# Designing a minibinder against ribosomal protein uS8

An isoleucine stands out from a helix near the N-terminus of bacterial small ribosomal subunit protein uS8, a greasy spot among mostly polar neighbours. A 79-residue minibinder is modelled against this face. Every structure here is computed, as is the direction of every change in binding, and no measurement confirms them.

Target sequence: MDKVANLLISIKNAYRSSKTPILVKTSKYKLEILKILKKYKYIIDFKKVEDSNVEIVLDTENRIDMPIKRDSKPGRRLYIRSKDIYLPRKGIIILSTSKGLKESREAKKEKIGGEKLFSIIE

Starting binder: SRYLVKRVFKFLKKLFPKYSDKDIRKTAASVSDVIEILGPEGGVSDYREFILTAFQNFGIEISDKEMNEILDFVKKLLQ

Predicted structure:
């Protein structure tokens, strides 16, 4: 199963149905994504719980959707050099880099490129 | 996309005529999210799981036969 797709669909389904908190099987990669989503306030909080699960608290009172564009997929990877990174006026772009997951502004400041995983379009 | 949501809505409306347009639209939006995010490389079991969850979230009962019809529709959309 595509771990990025699994996490993103779980969050979007929960927002559309105003369900919070939600429980998702965790991985190191999913936890890195959740850290960025929390930093940019797309989720309120998350914490690891028993049986390799993470509990995710969503801001369902203020958000009805998390509008996501999935850029890189297992069968079609999209890589971007640091000098070609554009900074969105609104929203975020998540890159997978050799130094871990980075939002586009952080990656450009650090002059590091990577795989463009997904973006949230505001 | 808006086009995809319209295609999914029309299909689900035919399959579930007794449910309100409002509930079918919400369900169609969720199913469209699944299609856009999983894409053609998504597994059948993942599609089934997330589509079932979408229907459960909006209180629409779905049989195995109806689920299989939806999965066939999705397969054709992705070709």
């Amino acid at each position: 199963m595509d771990k990025v797709a699994n996490l993103l669909i779980s969050i979007k389904n929960a927002y559309r149905s105003s369900k919070t908190p939600i429980l998702v099987k965790t991985s190191k990669y999913k936890l890195e994504i959740l850290k960025i989503l929390k930093k940019y306030k797309y989720i309120i909080d998350f914490k690891k719980v028993e049986d390799s699960n993470v509990e995710i608290v969503l801001d369902t009172e203020n958000r009805i959707d998390m509008p996501i564009k999935r850029d890189s997929k297992p069968g079609r990877r999209l890589y971007i050099r640091s000098k070609d990174i554009y900074l969105p006026r609104k929203g975020i772009i998540i890159l997978s880099t050799s130094k871990g997951l980075k939002e586009s502004r952080e990656a450009k400041k650090e002059k590091i490129g990577g795989e463009k995983l997904f973006s949230i379009i505001e | 996309s808006r086009y995809l949501v319209k295609r999914v809505f029309k299909f689900l409306k035919k399959l579930f005529p007794k449910y309100s347009d409002k509930d079918i639209r919400k369900t169609a939006a969720s199913v469209s999210d699944v299609i856009e995010i999983l894409g053609p490389e998504g597994g059948v079991s993942d599609y089934r799981e997330f589509i079932l969850t979408a229907f459960q979230n909006f209180g629409i009962e779905i049989s195995d036969k109806e689920m299989n019809e939806i999965l066939d529709f999705v397969k054709k959309l992705l070709q």

That isoleucine is the target's I9. At the outset, the binder's I37 and L38, on helix 2, and F50, on helix 3, gather around it. Farther along the target helix, K12 and R16 form salt bridges with the binder's D33, and S17 meets the binder's N57 and F58. All mutations are in the binder, and each design is made from, and compared with, the best design so far.

## The target helix and its flanking loops

E49R reverses the charge of a helix 3 glutamate that only grazes the target's M1. The design is predicted to bind more tightly, and R49 is carried forward. The contacts do not explain why: the arginine finds no steady partner, and the binder's E41 loses its hydrogen bond to the backbone of target G75.

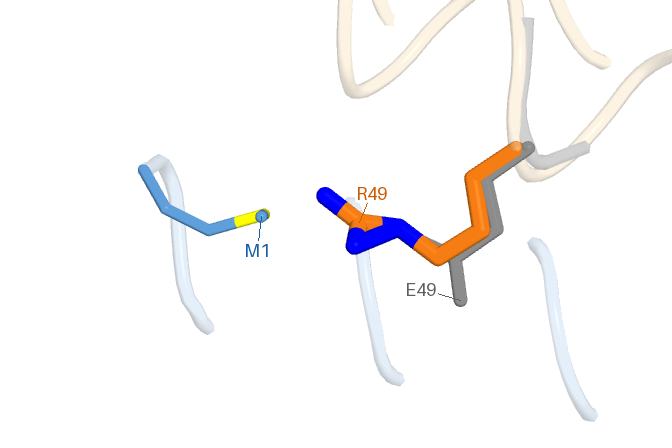
E49R beside target M1, with the old side chain in gray, the new one in orange and the target in blue. The close-ups each come from a single predicted structure, whose polar contacts are dashed; the text goes by what most predictions agree on, which may be fewer bonds.

The next design pairs D33T, at the aspartate bridging target K12 and R16, with E41Q, at a loop residue resting on target P74. The modelled interface deteriorates, and both are dropped. T33 touches the target's I9, K12 and N13 and hydrogen-bonds to N13 and R16, while Q41 meets target D71 and P74. The binder shifts: its E36 takes over the salt bridges, its L38 leaves I9, and its N57 leaves S17. Losing the charge at 33 may be what pulls it out of register.

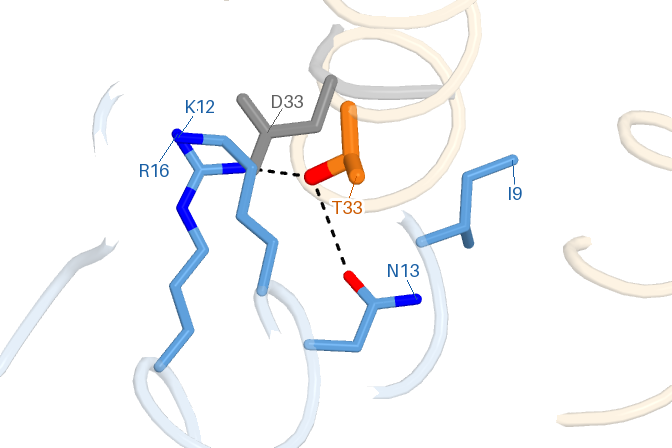
D33T with target I9, K12, N13 and R16.

T53V and F58L both fall in helix 3, where T53 brushes target N13 and F58 lies against target R16 and S17. This pair is predicted to bind more weakly and is set aside. V53 stays as marginal as the threonine, but L58 has no lasting contact, and the binder's N57 loses its hydrogen bond to S17. A flat ring can lie along an arginine in a way leucine cannot, which makes F58L the likelier cause.

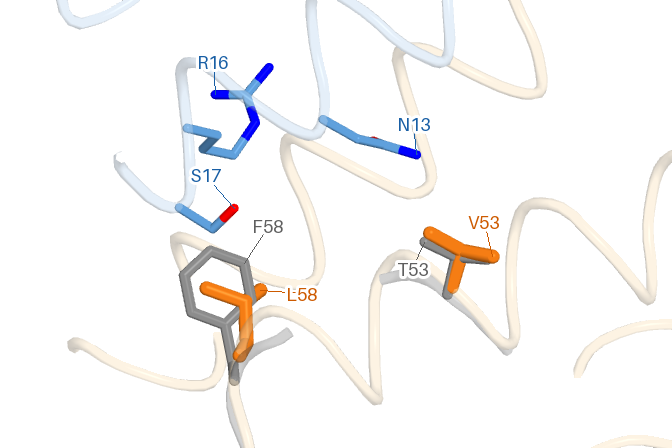
T53V and F58L near target N13, R16 and S17.

## Around the target's I9 and P74

I37Q and F50S put polar side chains where I37 covers the target's A5, I9 and K12 and F50 covers its N6 and I9. By the model, this design is far less likely to bind, and it is discarded. No reliable placement of the binder emerges, probably because much of the hydrophobic cover for I9 goes at once.

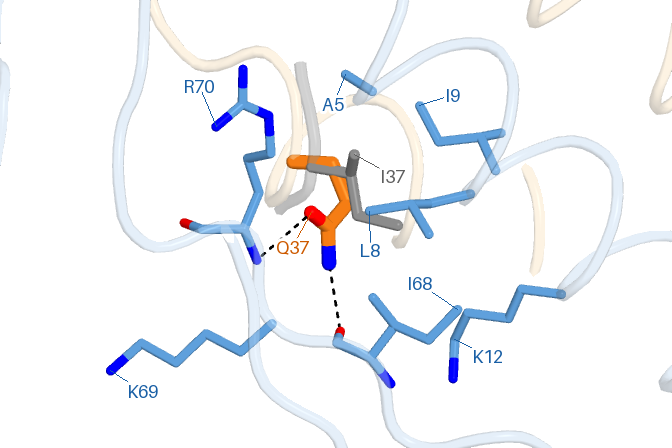
I37Q among target A5, L8, I9, K12 and R70.

E41Q now comes alone, removing the charge from the residue against target P74. It is predicted to be tolerated, with no real gain, so E41 stays. The glutamine makes only glancing contact with P74. This peripheral contact seems to matter little, which points to D33T as the main liability in the earlier pair.

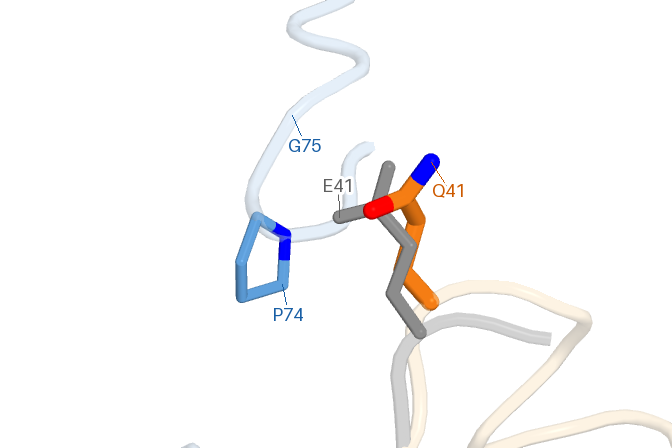
E41Q beside target P74 and G75.

I37S, also alone, shortens the side chain that spans target A5, I9 and K12. The mutation is predicted to be severely damaging and is not kept. The model cannot settle on a bound arrangement. Serine is small and polar, and presumably leaves bare the surface that isoleucine buries; here the loss belongs to position 37 alone.

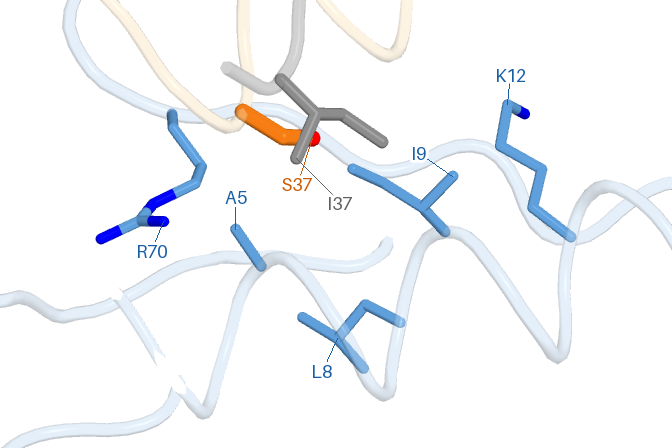
I37S facing target A5, L8, I9 and K12.

A29E adds an acid where the binder's alanine touches target R16, and I37T alters the contact with A5, I9 and K12 more subtly. Predicted binding is much weaker, and neither is retained. Again there is no trustworthy complex to inspect. Threonine keeps isoleucine's branching but is shorter and carries a hydroxyl, so it may fail as serine does, although A29E could share the blame.

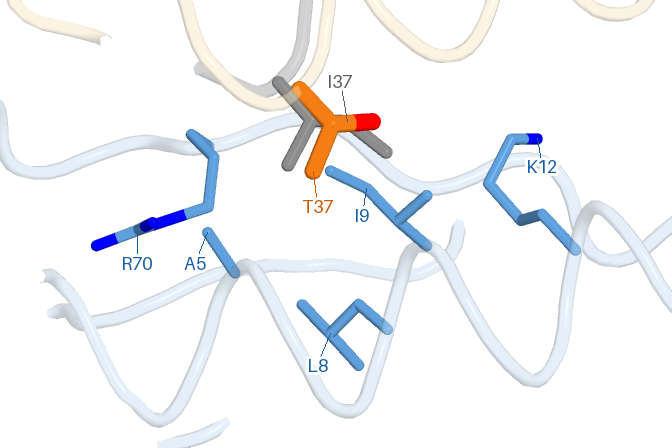
I37T facing target A5, L8, I9 and K12.

## The rim and the target's N6

K26R and D46E each preserve a charge. The binder's K26 has no regular partner, and its D46 rests on target M1. The modelled interface improves, and both mutations join R49 in the best design so far. E46 keeps the M1 contact and adds a hydrogen bond to target N6, while R26 just skims target R16 and the binder's N57 loses its bond to S17. The extra methylene of glutamate plausibly brings N6 within reach, though the two mutations are not separated.

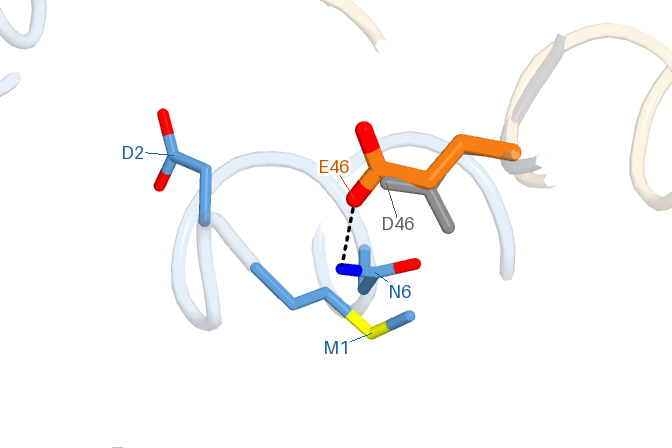
D46E with target M1, D2 and N6.

L4I exchanges a helix 1 leucine that has no steady contact with uS8. Predicted binding is essentially unchanged, and L4 remains. The isoleucine does not engage the target either, as one would expect of a conservative swap away from the interface. Elsewhere, the binder's N57 regains its bond to S17 and its D33 fits less closely against R16.

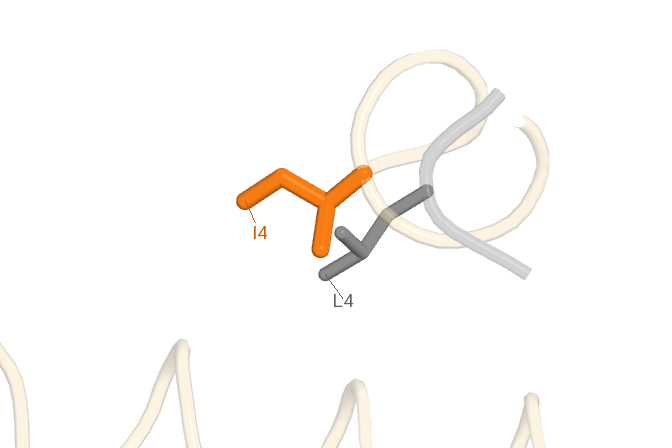
L4I, with no target residue near enough to be drawn.

## Helix 3 and its neighbours

F50L and F58V replace the rings lying against target N6 and I9 and against target R16 and S17, respectively. The design is predicted to bind far more weakly and is dropped. L50 holds I9 but not N6, and V58 makes no stable contact. The binder's I37 leaves target K12 for I68 and R70. Trimming both rings likely costs more surface than these new contacts recover.

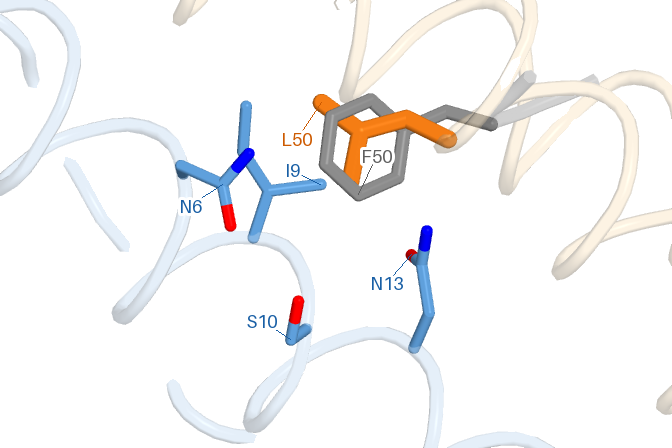
F50L with target N6, I9, S10 and N13.

L38P changes a leucine touching target I9, and F58M the ring against target R16 and S17. The pair is predicted to be strongly damaging, so neither goes forward. No convincing docking remains. Proline lacks a backbone amide hydrogen and could distort the end of helix 2, next to I37, but the methionine's share cannot be judged separately.

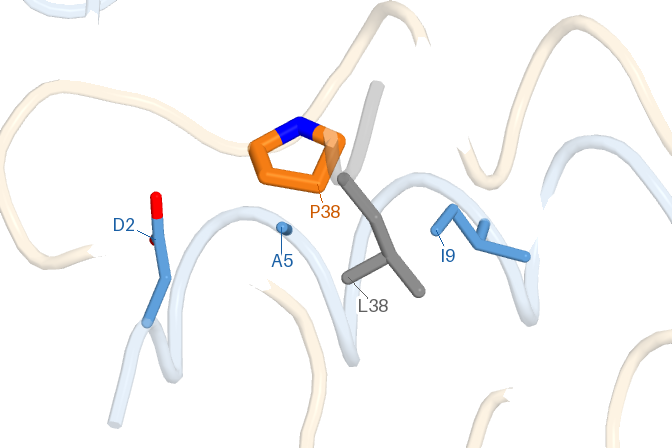
L38P near target D2, A5 and I9.

Y3E alters a binder tyrosine with no steady target contact, while F50N puts a small amide in place of the ring on target N6 and I9. The model rates this design less likely to bind, and it is left behind. E3 stays out of contact. N50 hydrogen-bonds to N6 and still touches I9, but no longer lies closely against N6, and the binder's R49 loses a hydrogen bond to that residue. The new bond may not repay the lost ring, or Y3E may unsettle the binder itself.

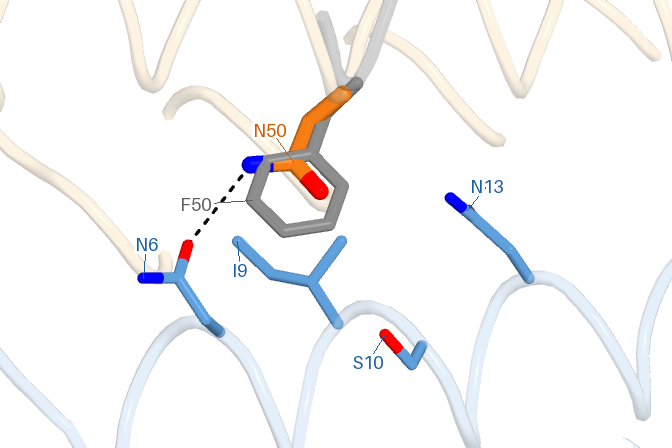
F50N with target N6, I9, S10 and N13.

V34T modifies a valine at the very edge of target I9, and F50H offers a different ring to N6 and I9. Together they are predicted to be advantageous, and both are adopted. T34 now sits against I9, and H50 keeps both of phenylalanine's contacts while hydrogen-bonding to N6. The backbone of the binder's I37 bonds to target R70, and its N57 recovers the bond to S17. Histidine seems to combine a flat ring with the polarity that asparagine offered, though V34T may deserve some credit.

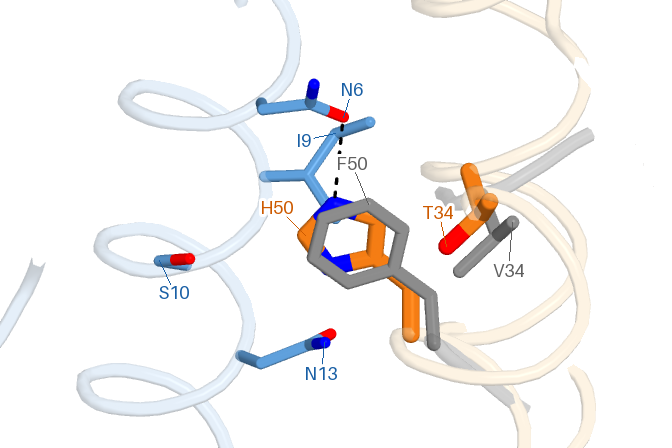
V34T and F50H with target N6, I9, S10 and N13.

## The binder's loops

P17G, in a binder loop, and D23N, in helix 2, change residues that make no sustained contact with the target. The modelled interface is about as good as before, and the pair is not taken up. Neither new residue engages uS8, which probably accounts for the indifference.

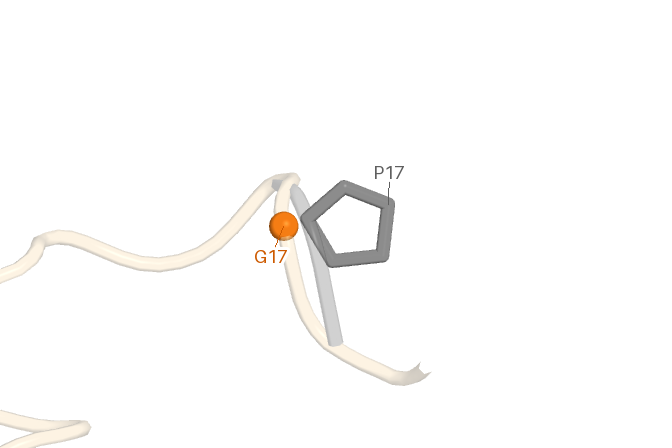
P17G, with no target residue within drawing range.

G43E gives a side chain to a loop glycine with no steady partner, and R49M replaces the arginine, which by now grazes target N6. The design is predicted to bind more tightly and becomes the best design so far. E43 lightly touches target M1 and K3, and M49 only brushes N6, so direct contacts explain little. Both mutations make the binder more negative, which may suit a site bearing K3 and R70. Since E49R is also favored earlier, however, charge is no simple rule here.

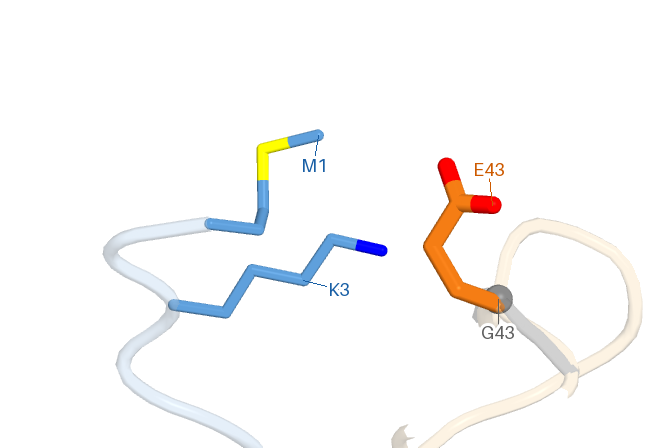
G43E beside target M1 and K3.

## Helix 2 and the target's basic residues

D33V removes the acid paired with target K12 and R16. It comes with L38M, at a leucine that touches target I9 and now bonds through its backbone to target R70. The modelled interface deteriorates sharply, and both are rejected. The binder has no dependable position on the target. Valine can neither balance the basic pair nor hydrogen-bond with it, a plausible cause, although methionine may contribute.

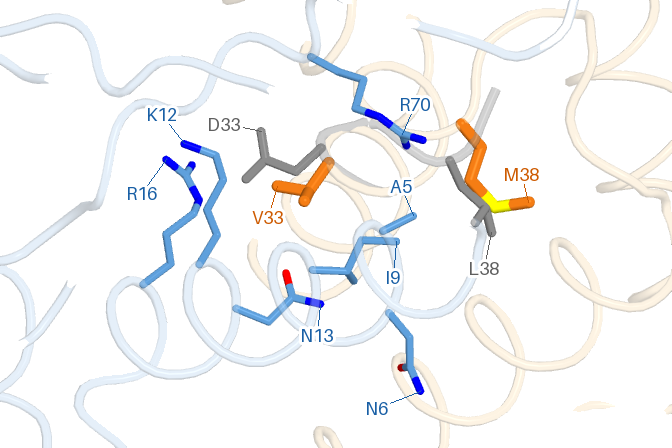
D33V and L38M with target I9, K12, R16 and R70.

D33N keeps nearly the shape of the aspartate bridging K12 and R16 but removes its charge. Binding is predicted to be weaker, so D33 stays. N33 still touches K12 and hydrogen-bonds to target N13, as do the binder's T34 and the backbone of its S30. The salt bridges are gone, however, and the binder's F58 loses R16. This single mutation is the clearest sign that neutral hydrogen bonds do not replace the charge.

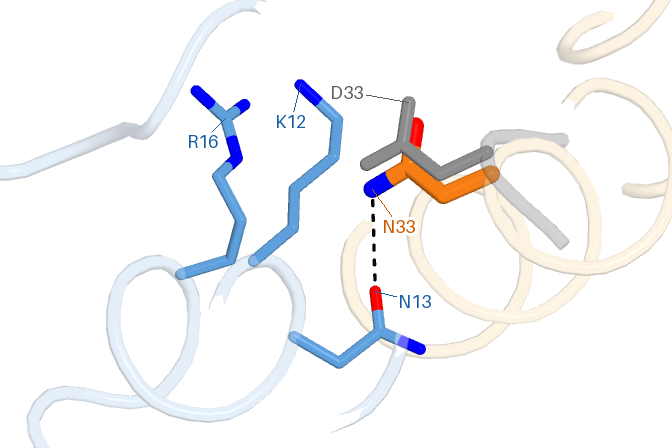
D33N with target K12, N13 and R16.

L38N makes the leucine beside target I9 and R70 polar, and F58I replaces the ring against target R16 and S17. This design is much less likely to bind, by the model, and is not kept. N38 preserves the I9 contact and the backbone bond to R70, whereas I58 leaves R16 and scarcely reaches S17. The binder's S30 bonds to R16 instead, as it does with L58 and V58. Losing the ring is a likely cause, but an amide may also make a poor neighbour for I9.

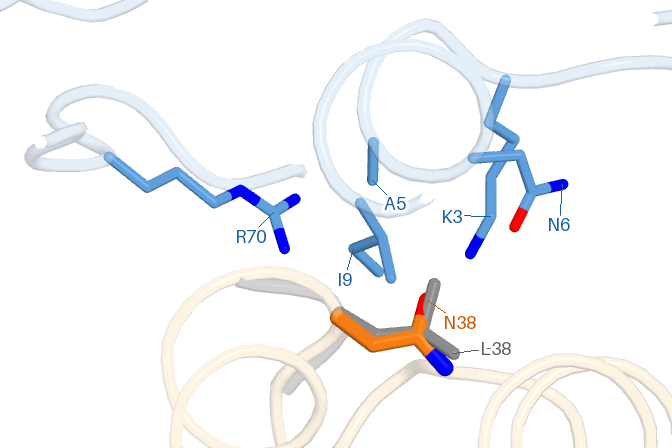
L38N with target A5, N6, I9 and R70.

## What uS8 wants from a binder

The best design overall carries K26R, V34T, G43E, D46E, E49M and F50H. It is predicted to bind far more tightly than the starting binder, and its modelled interface is confident. In it, the binder's E46 also forms a salt bridge with target K3, and its E41 with target R70.

Final binder: SRYLVKRVFKFLKKLFPKYSDKDIRRTAASVSDTIEILGPEGEVSEYRMHILTAFQNFGIEISDKEMNEILDFVKKLLQ

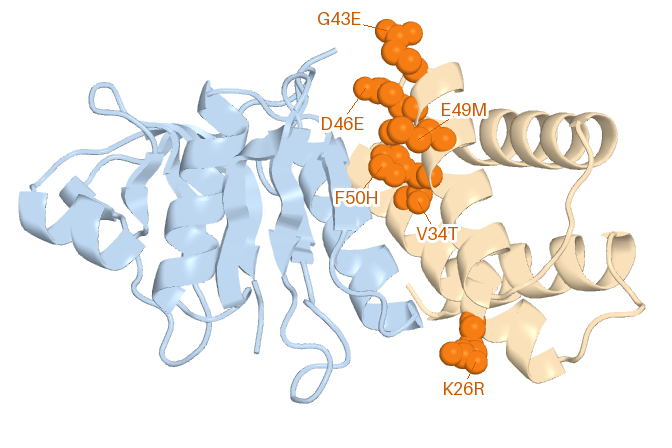
The final complex, with the target in pale blue, the binder in pale orange and side chains that differ from the start as orange spheres.

The predictions favor hydrophobic cover for the target's I9, above all from isoleucine at binder position 37, supported by L38 and T34. The backbones of I37 and L38 also bond to target R70. Facing the target's K12 and R16, they favor aspartate at 33 and a phenylalanine ring at 58, with N57 bonding to target S17. Near target N6, they favor histidine at 50, a ring that can hydrogen-bond, and the reach of glutamate at 46. The evidence for 34, 38, 46, 50 and 58 comes only from paired mutations, so it is less firm than for 33 and 37.

The changes to avoid, by the same predictions, are a small or polar residue at 37, a neutral one at 33 and, more tentatively, proline at 38 or loss of the ring at 50 or 58. Binder positions 4, 17, 23 and 41 tolerate the changes tried, and the rim has room for variation as long as I9 stays covered and the basic pair keeps its acid.